Mutations in a minibinder against a Streptomyces PAS domain-containing protein

This site on a PAS domain-containing protein from Streptomyces posed a mixed chemical problem. A binder had to cover nonpolar side chains on a helical stretch and neighbouring strands while accommodating the acidic and basic groups among them. The starting design was a 65-residue minibinder that laid two helices against this surface. All structures and effects were computed, by comparing modelled interfaces, and none was measured.

Target sequence: NEELETTNEELQSGNEELETMNEEMRIRSEELDEVRSFLEGVMSSVAAGVVVLDGDMRVKSWNRGAVELWGLRADEVLNETYFGLDFGLPVEELRPIVQKCLDSGRRTAQIGVSAVSRIGRPIVCNVICSPFDGHNGGVVLLMEEASDDAG

Starting binder sequence: SMEELKEEAEREFEEFKEIAEIILKNLNLDDEGREFFRELLRPASEKMSKIGEEMEEEIEEKKRQ

A model of the two together, with the target as the first chain:
């Protein structure tokens, strides 16, 4: 009857509106994913290792420089606890530095840490830890192999 | 919702800008490397601003309906 037809038309119109809203959300999500991918590329444009840890010390970012230094791929380490990772940098030596950075809210002085590169070569790794005001707090670790130019 | 997506994206981009400033201030990049890094950041910032404006317009249009 007429009432049933009107109700069905309203349901169909509502369903079409929901489909349109879902499509708009999907389009915007895809655009945002493109920006995220681009920004990951920006992080990978530097030769230095850049590692971002959240407030629970889980790896939030691990750039190409970190892959080249240590040999662990980003997909192996993302969301893992940083201090549980096993690679050529003695991460337990960094724990007090990271804690001092978090407690003070200030960048640490650069320190040299004896380490082993992905290819097994003994190196000194210069590390800077800087606070990062993300959602849960955290730090950025900047890592470079020390050079003879010391200057 | 569109509002939540926009807020999350803006927060993520602000966090990235902070990380980029940390990189620029603390790594010993030469002038060419600094310019390259800066030239990568500018189009990302412009694209995010445009996406945010479009999302805001969509949010406001739905409020009027």
């Amino acid at each position: 009857n007429e009432e049933l037809e009107t109700t069905n038309e309203e349901l169909q119109s509502g369903n079409e509106e929901l489909e349109t809203m879902n499509e708009e959300m999907r389009i915007r999500s895809e655009e945002l994913d493109e920006v995220r991918s681009f920004l990951e590329g920006v992080m990978s444009s530097v030769a230095a290792g850049v590692v971002v840890l959240d407030g629970d010390m889980r790896v939030k970012s691990w750039n190409r420089g970190a892959v080249e230094l240590w040999g662990l791929r980003a997909d192996e380490v993302l969301n893992e606890t940083y201090f549980g990772l096993d690679f050529g940098l003695p991460v337990e030596e960094l724990r007090p530095i990271v804690q001092k950075c978090l407690d003070s809210g200030r960048r640490t002085a650069q320190i040299g840490v004896s380490a082993v590169s992905r290819i097994g070569r003994p190196i000194v790794c210069n590390v800077i830890c800087s606070p990062f005001d993300g959602h849960n707090g955290g730090v950025v670790l900047l890592m470079e192999e020390a050079s003879d130019d010391a200057g | 919702s569109m509002e939540e997506l926009k807020e999350e994206a803006e927060r993520e981009f602000e966090e990235f800008k902070e990380i980029a400033e940390i990189i620029l201030k603390n790594l010993n990049l030469d002038d060419e490397g600094r310019e390259f890094f800066r030239e990568l950041l500018r189009p990302a910032s412009e694209k995010m601003s445009k996406i945010g404006e479009e999302m805001e317009e969509e949010i406001e249009e739905k409020k009027r309906q």

Each trial mutated the current lead, initially the starting design, and was compared with it. All mutations were in the binder.

Trial 1 introduced L40N in the second helix, where leucine lay against target Phe38 and Val42. The interface was predicted to become stronger, and this design became the current lead. Asparagine kept both partners, and binder Ala44 gained target Leu39. A polar group may have suited this position, although the contacts did not show why.

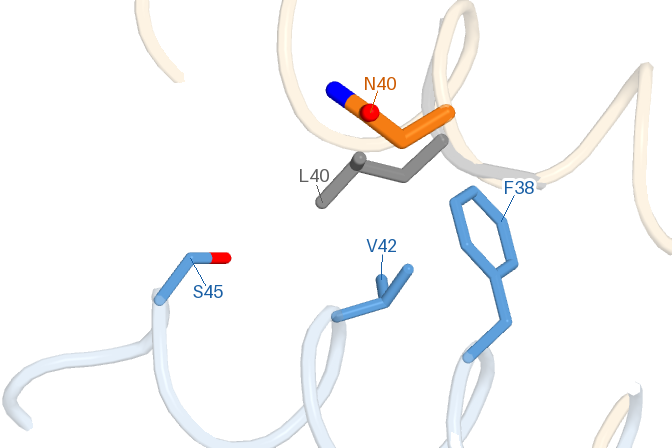
L40N beside target Phe38, Val42 and Ser45, with the old side chain gray, the new one orange and target residues blue. These views use one predicted model apiece and draw its polar contacts as dashes; the text counts only contacts that most of the models share.

Trial 2 made I19V in the first helix, where isoleucine touched target Met43, Val52 and Phe132. Predicted binding stayed about where it was, and the lead was unchanged. Valine reached the same residues, suggesting that isoleucine's extra carbon contributed little.

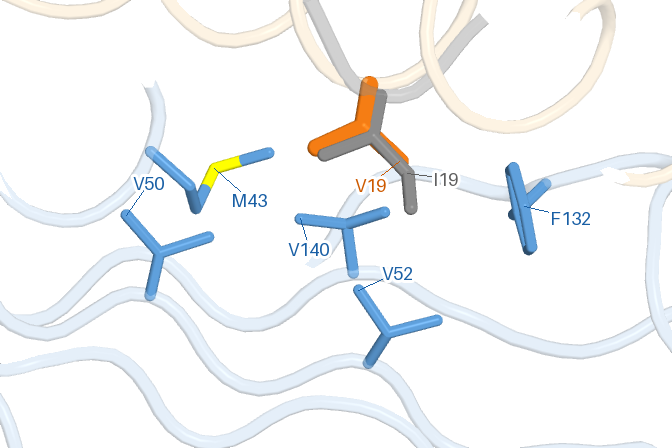
I19V with target Met43, Val52 and Phe132.

Trial 3 combined F13Y, F36M and E58D. The original residues touched target Leu39, touched target Ser45 and formed a salt bridge with target Arg28, respectively. The modelled binder was about as sticky as the current lead, which was retained. Tyrosine and aspartate preserved their interactions, whereas methionine had no lasting contact.

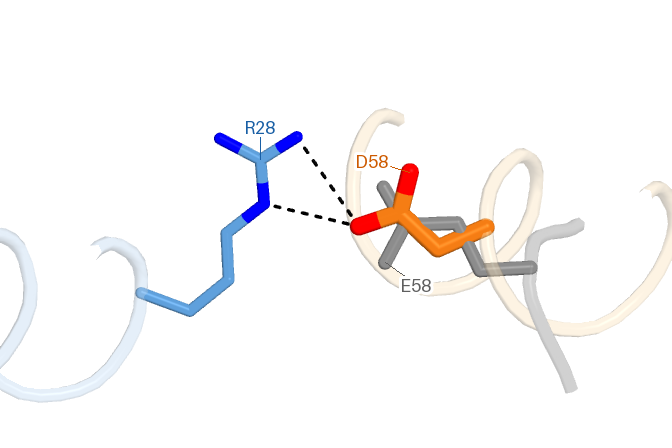
E58D with target Arg28.

Trial 4 placed L27F in the loop between the helices, where leucine met target Ala48, Leu142 and Glu144. The computed interface was less stable, and the mutation was dropped. Phenylalanine touched target Val46 and Ala48 but lost Leu142 and Glu144, perhaps because its rigid ring could not settle where leucine had.

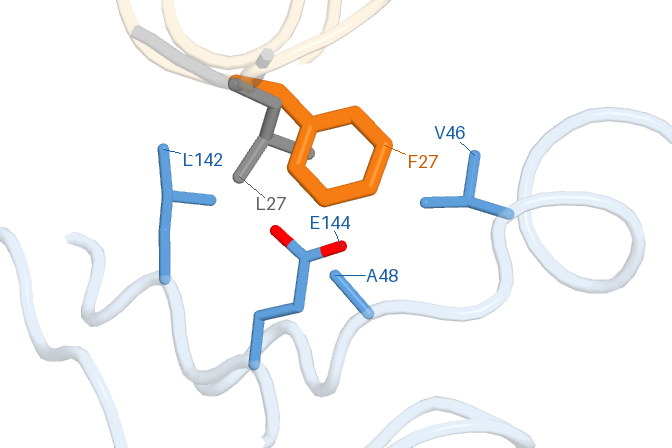
L27F with target Val46, Ala48, Leu142 and Glu144.

Trial 5 tested N40H, replacing the asparagine against target Phe38 and Val42. Predicted binding held steady, and asparagine stayed. Histidine kept both partners, consistent with this position accepting more than one polar side chain.

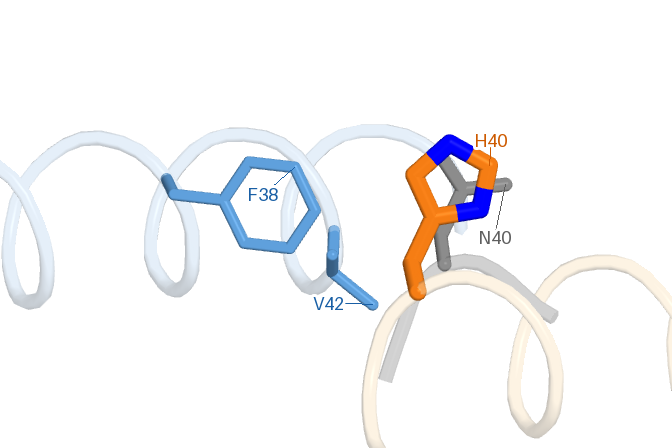
N40H with target Phe38 and Val42.

Trial 6 made I23L in the first helix, where isoleucine rested on target Met43 and Val50. The interface was predicted to weaken, so isoleucine was kept. Leucine added target Leu142, but binder Ile22 lost target Ser130 and binder Asn40 lost target Phe38, among other shifts. Moving the side chain's branch point may have disturbed the wider fit.

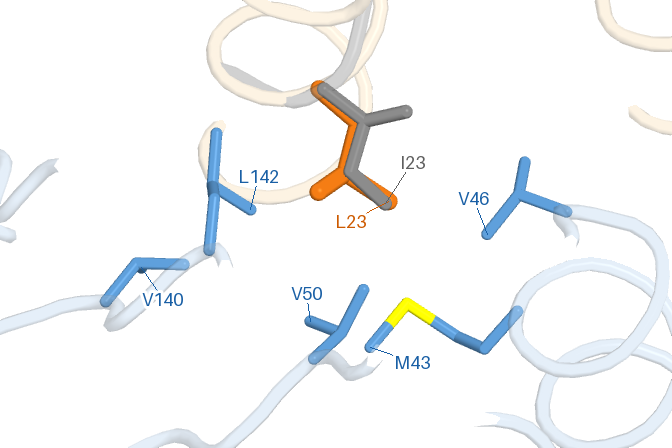
I23L with target Met43, Val50 and Leu142.

Trial 7 introduced E18Y. This first-helix glutamate touched target Phe132 and hydrogen-bonded to the backbone of target Asp133, despite their like charges. The mutation shifted predicted binding unfavorably and was discarded. Tyrosine kept Phe132 but bonded to the backbone of target Pro131 instead, and binder Glu15 lost its backbone bond to target His135. The original hydrogen bonding may have outweighed the charge repulsion.

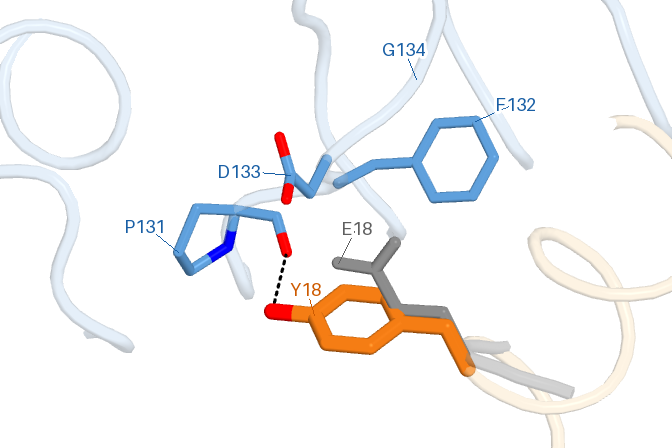
E18Y with target Pro131, Phe132 and Asp133.

Trial 8 combined F37L, A44G and E58Q in the second helix. Phenylalanine had covered target Val42 and Val46, alanine had touched target Phe38 and Leu39, and glutamate had paired with target Arg28. The binder was computed to be less sticky, and the set was rejected. Leucine only grazed Val42, glycine only grazed Phe38, and glutamine touched target Glu24 without a salt bridge. Any of these losses, or glycine's poor helix propensity, could have been responsible.

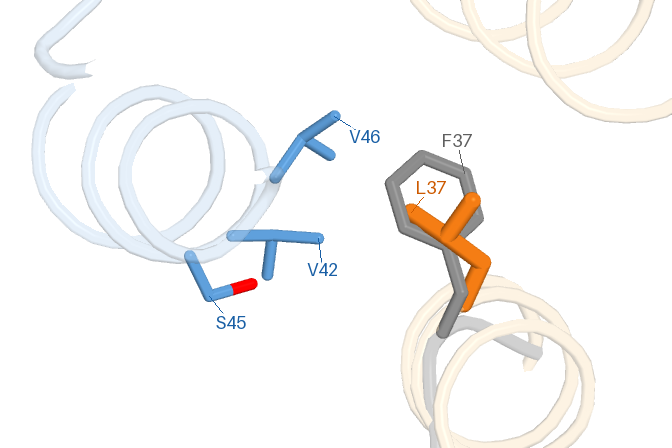
F37L with target Val42, Ser45 and Val46.

Trial 9 made P43I at a second-helix proline with no persistent target contact. The modelled interface was more stable, and this design became the current lead. Isoleucine reached target Phe38, and binder Leu27 and Leu29 gained target Val46, although binder Lys47 lost its salt bridge to target Glu34. The benefit probably came from added nonpolar contact, a more regular helix without proline, or both.

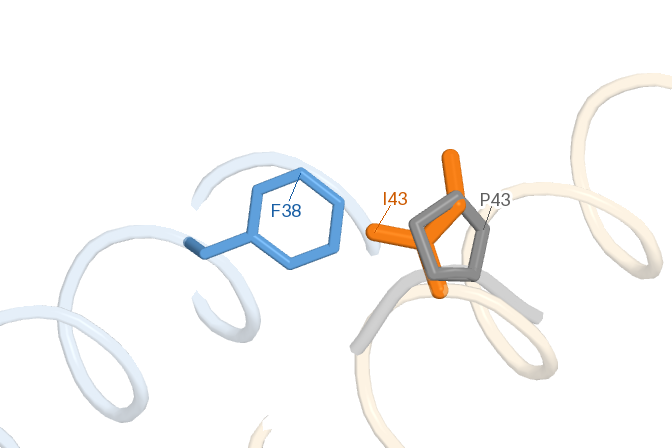
P43I with target Phe38.

Trial 10 combined N26Y, E58Y and K62V. Asparagine had hydrogen-bonded to target Arg107 and touched target Leu142, glutamate had paired with target Arg28, and lysine had touched target Met21. Predicted binding was essentially level, and the lead stood. Binder Tyr26 kept the Arg107 bond but lost Leu142, Tyr58 traded the salt bridge for packing against target Met21 and Glu24, and Val62 made no sustained contact. Gains and losses may have cancelled.

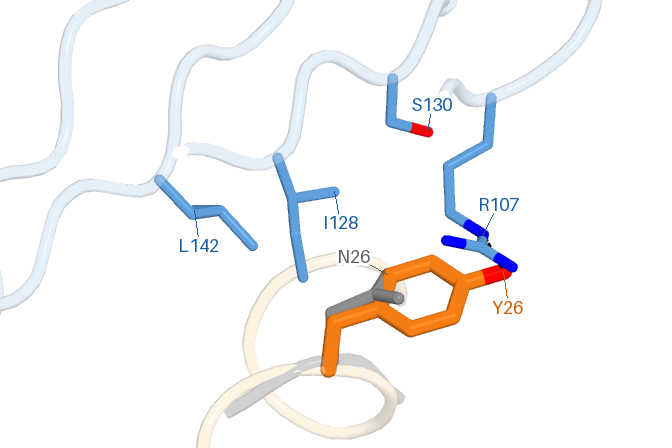
N26Y with target Arg107 and Leu142.

Trial 11 tested M55I in the second helix, where methionine lay along target Arg28. A weaker interface was predicted, and methionine was retained. Isoleucine touched the same arginine, so the contacts offered no explanation. A flexible, unbranched chain may simply have fitted better.

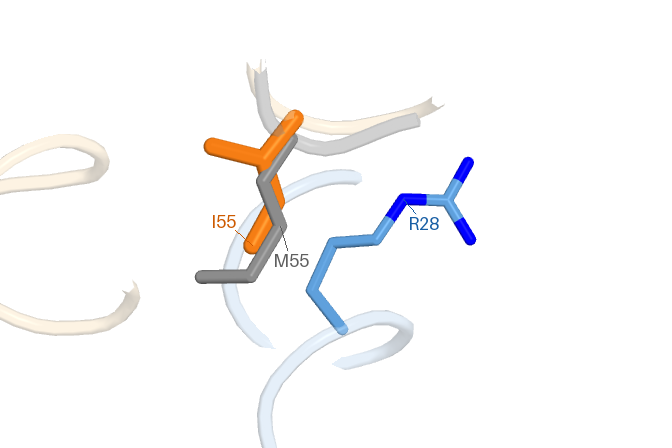
M55I with target Arg28.

Trial 12 repeated I19V, with isoleucine now touching target Val140 as well as Met43, Val52 and Phe132. In the current lead, the mutation left computed binding about the same and was not adopted. Valine lost Val140, and binder Phe16 lost target Val42, apparently at little cost.

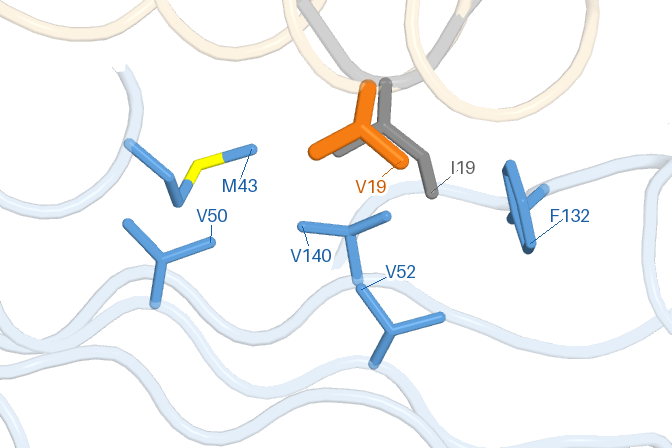
I19V with target Met43, Val52, Phe132 and Val140.

Trial 13 made K47M in the second helix, where lysine touched target Val35. The modelled binder was neither more nor less sticky, and lysine stayed. Methionine kept that contact, which presumably needed only the nonpolar stem of the side chain.

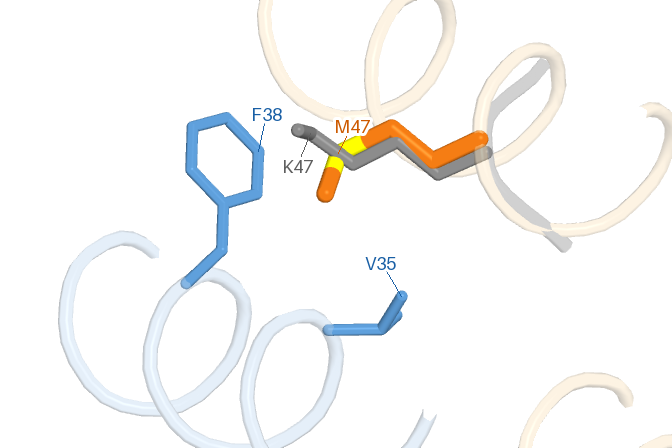
K47M with target Val35 and Phe38.

Trial 14 introduced A9Q in the first helix, where alanine faced target Leu32. The predicted interface was less stable, and the mutation was set aside. Glutamine still touched Leu32, so no lost contact accounted for this. A longer, polar side chain may have been awkward against the leucine.

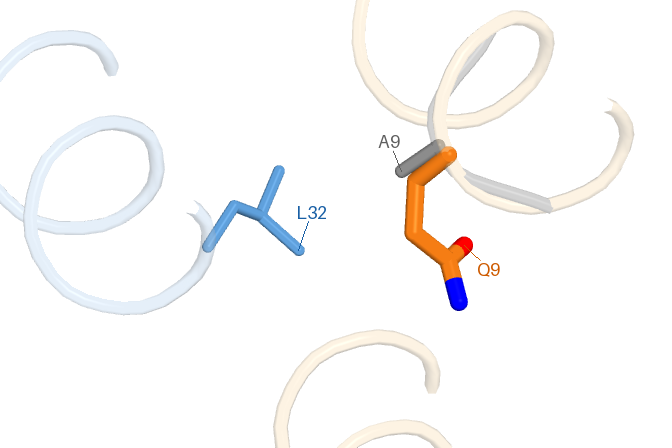
A9Q with target Leu32.

Trial 15 combined I19Y, L27T and M48W. Isoleucine had touched target Met43, Val52, Phe132 and Val140; leucine, target Val46, Ala48 and Leu142; and methionine, target Leu32 and Val35. Predicted binding deteriorated, and none was kept. Tyrosine lost Val140, threonine only brushed its neighbours, and tryptophan added target Arg36. Looser loop packing or crowding by the rings could have contributed, but the effects were not separable.

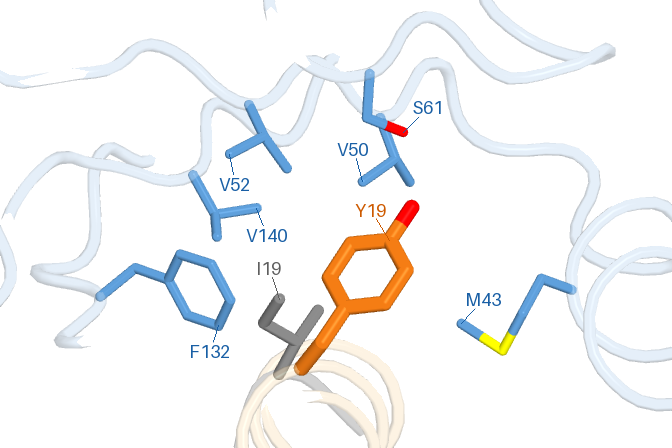
I19Y with target Met43, Val52, Phe132 and Val140.

Trial 16 combined I19V, E54K and K62Q. Isoleucine had the same partners as before, glutamate paired with target Arg28 while lying near target Glu31, and lysine touched target Met21. The interface was predicted to strengthen, and all three entered the current lead. Valine kept only Val52 and Phe132. Binder Lys54 reversed the charge arrangement, pairing with Glu31 while lying near Arg28, and Gln62 kept Met21 and hydrogen-bonded to target Glu24. Because I19V alone had been neutral, the gain probably involved the polar mutations, though neither was isolated.

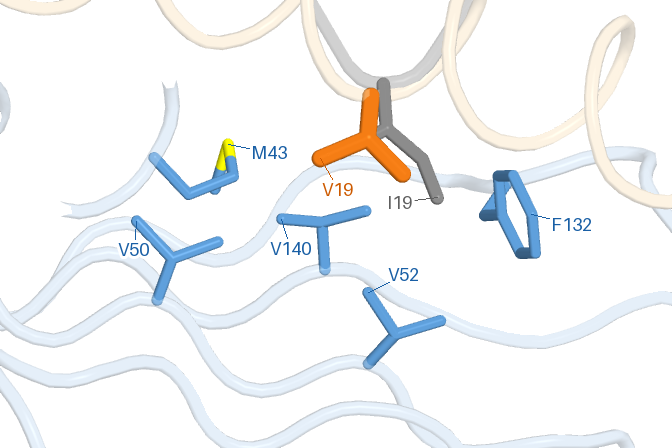
I19V with target Met43, Val52, Phe132 and Val140.

Trial 17 tested K17M at a first-helix lysine with no regular target contact. Computed binding was essentially unmoved, and the lead was retained. Methionine found no partner either, as expected away from the interface.

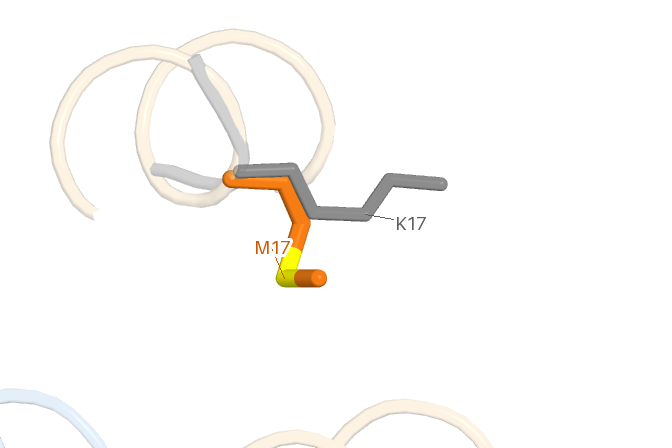
K17M, with no target residue near enough to be drawn.

Trial 18 combined S1W, E18L and Q65K. The terminal serine and glutamine had grazed target Met25 and Glu17, respectively, while glutamate touched target Phe132 and bonded to the Asp133 backbone. The binder was predicted to be less sticky, and the set was dropped. Tryptophan still only grazed Met25, lysine settled against Glu17, and leucine kept Phe132 without the hydrogen bond. That loss echoed E18Y, although the terminal mutations could also have contributed.

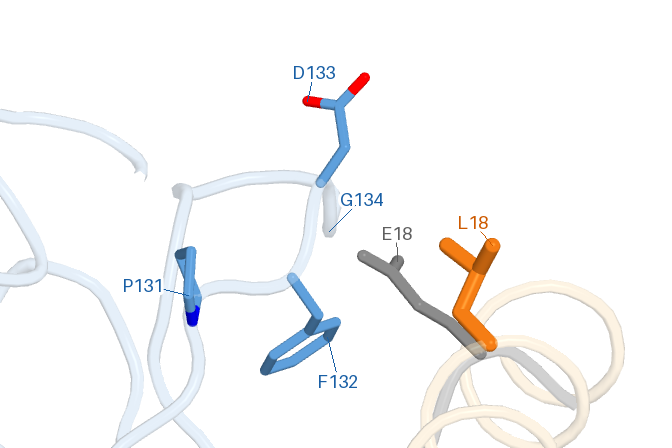
E18L with target Phe132 and Asp133.

Trial 19 made E15A in the first helix, where glutamate touched target Phe132, Gly134 and His135 and hydrogen-bonded to the histidine. The modelled interface was about as stable as before, and glutamate remained. Alanine kept only Phe132, suggesting that those hydrogen bonds gave little net benefit.

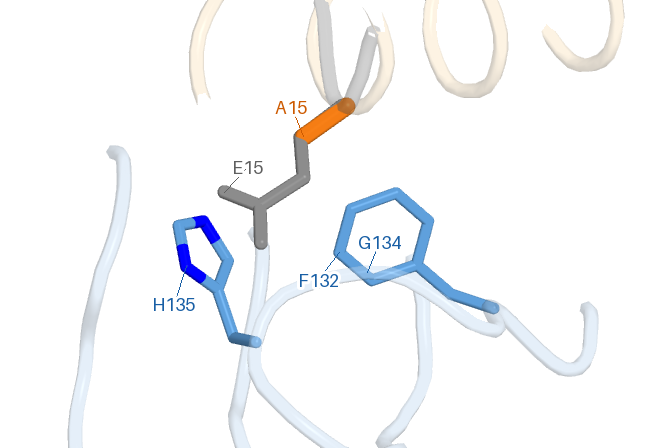
E15A with target Phe132, Gly134 and His135.

The best design came from trial 16 and carried I19V, L40N, P43I, E54K and K62Q. Its interface was confidently modelled, and its predicted binding was far better than that of the starting design.

Final binder sequence: SMEELKEEAEREFEEFKEVAEIILKNLNLDDEGREFFRENLRIASEKMSKIGEKMEEEIEEQKRQ

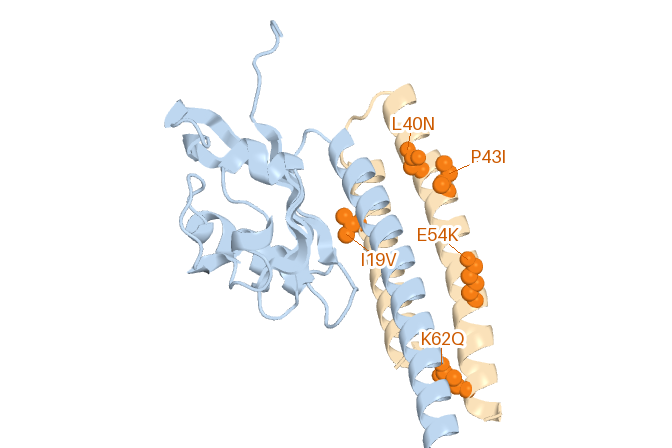
The final complex, with the target pale blue, the binder pale orange and side chains that differ from the start as orange spheres.

Overall, the predictions favored closely fitting nonpolar side chains at the centre of the site: binder Ile23 against target Met43 and Val50, Leu27 against target Ala48 and Leu142, and valine or isoleucine at position 19 against target Val52 and Phe132. Binder Phe16, Phe37 and Met48 covered the target's nonpolar helical face, though none was tested alone. Along the target's helical stretch, the predictions favored small Ala9 against Leu32, flexible Met55 against Arg28, and both Ile43 and a polar residue at binder position 40 beside Phe38.

At the edges, they favored binder Glu18 bonded to the target Asp133 backbone and, as part of a joint change, Lys54 and Gln62 facing target Glu31 and Glu24. Binder positions 15, 17 and 47 tolerated the substitutions tried. The choices to avoid, on these predictions, were glutamine at 9, tyrosine at 18, leucine at 23 or 40, phenylalanine at 27, proline at 43 and isoleucine at 55.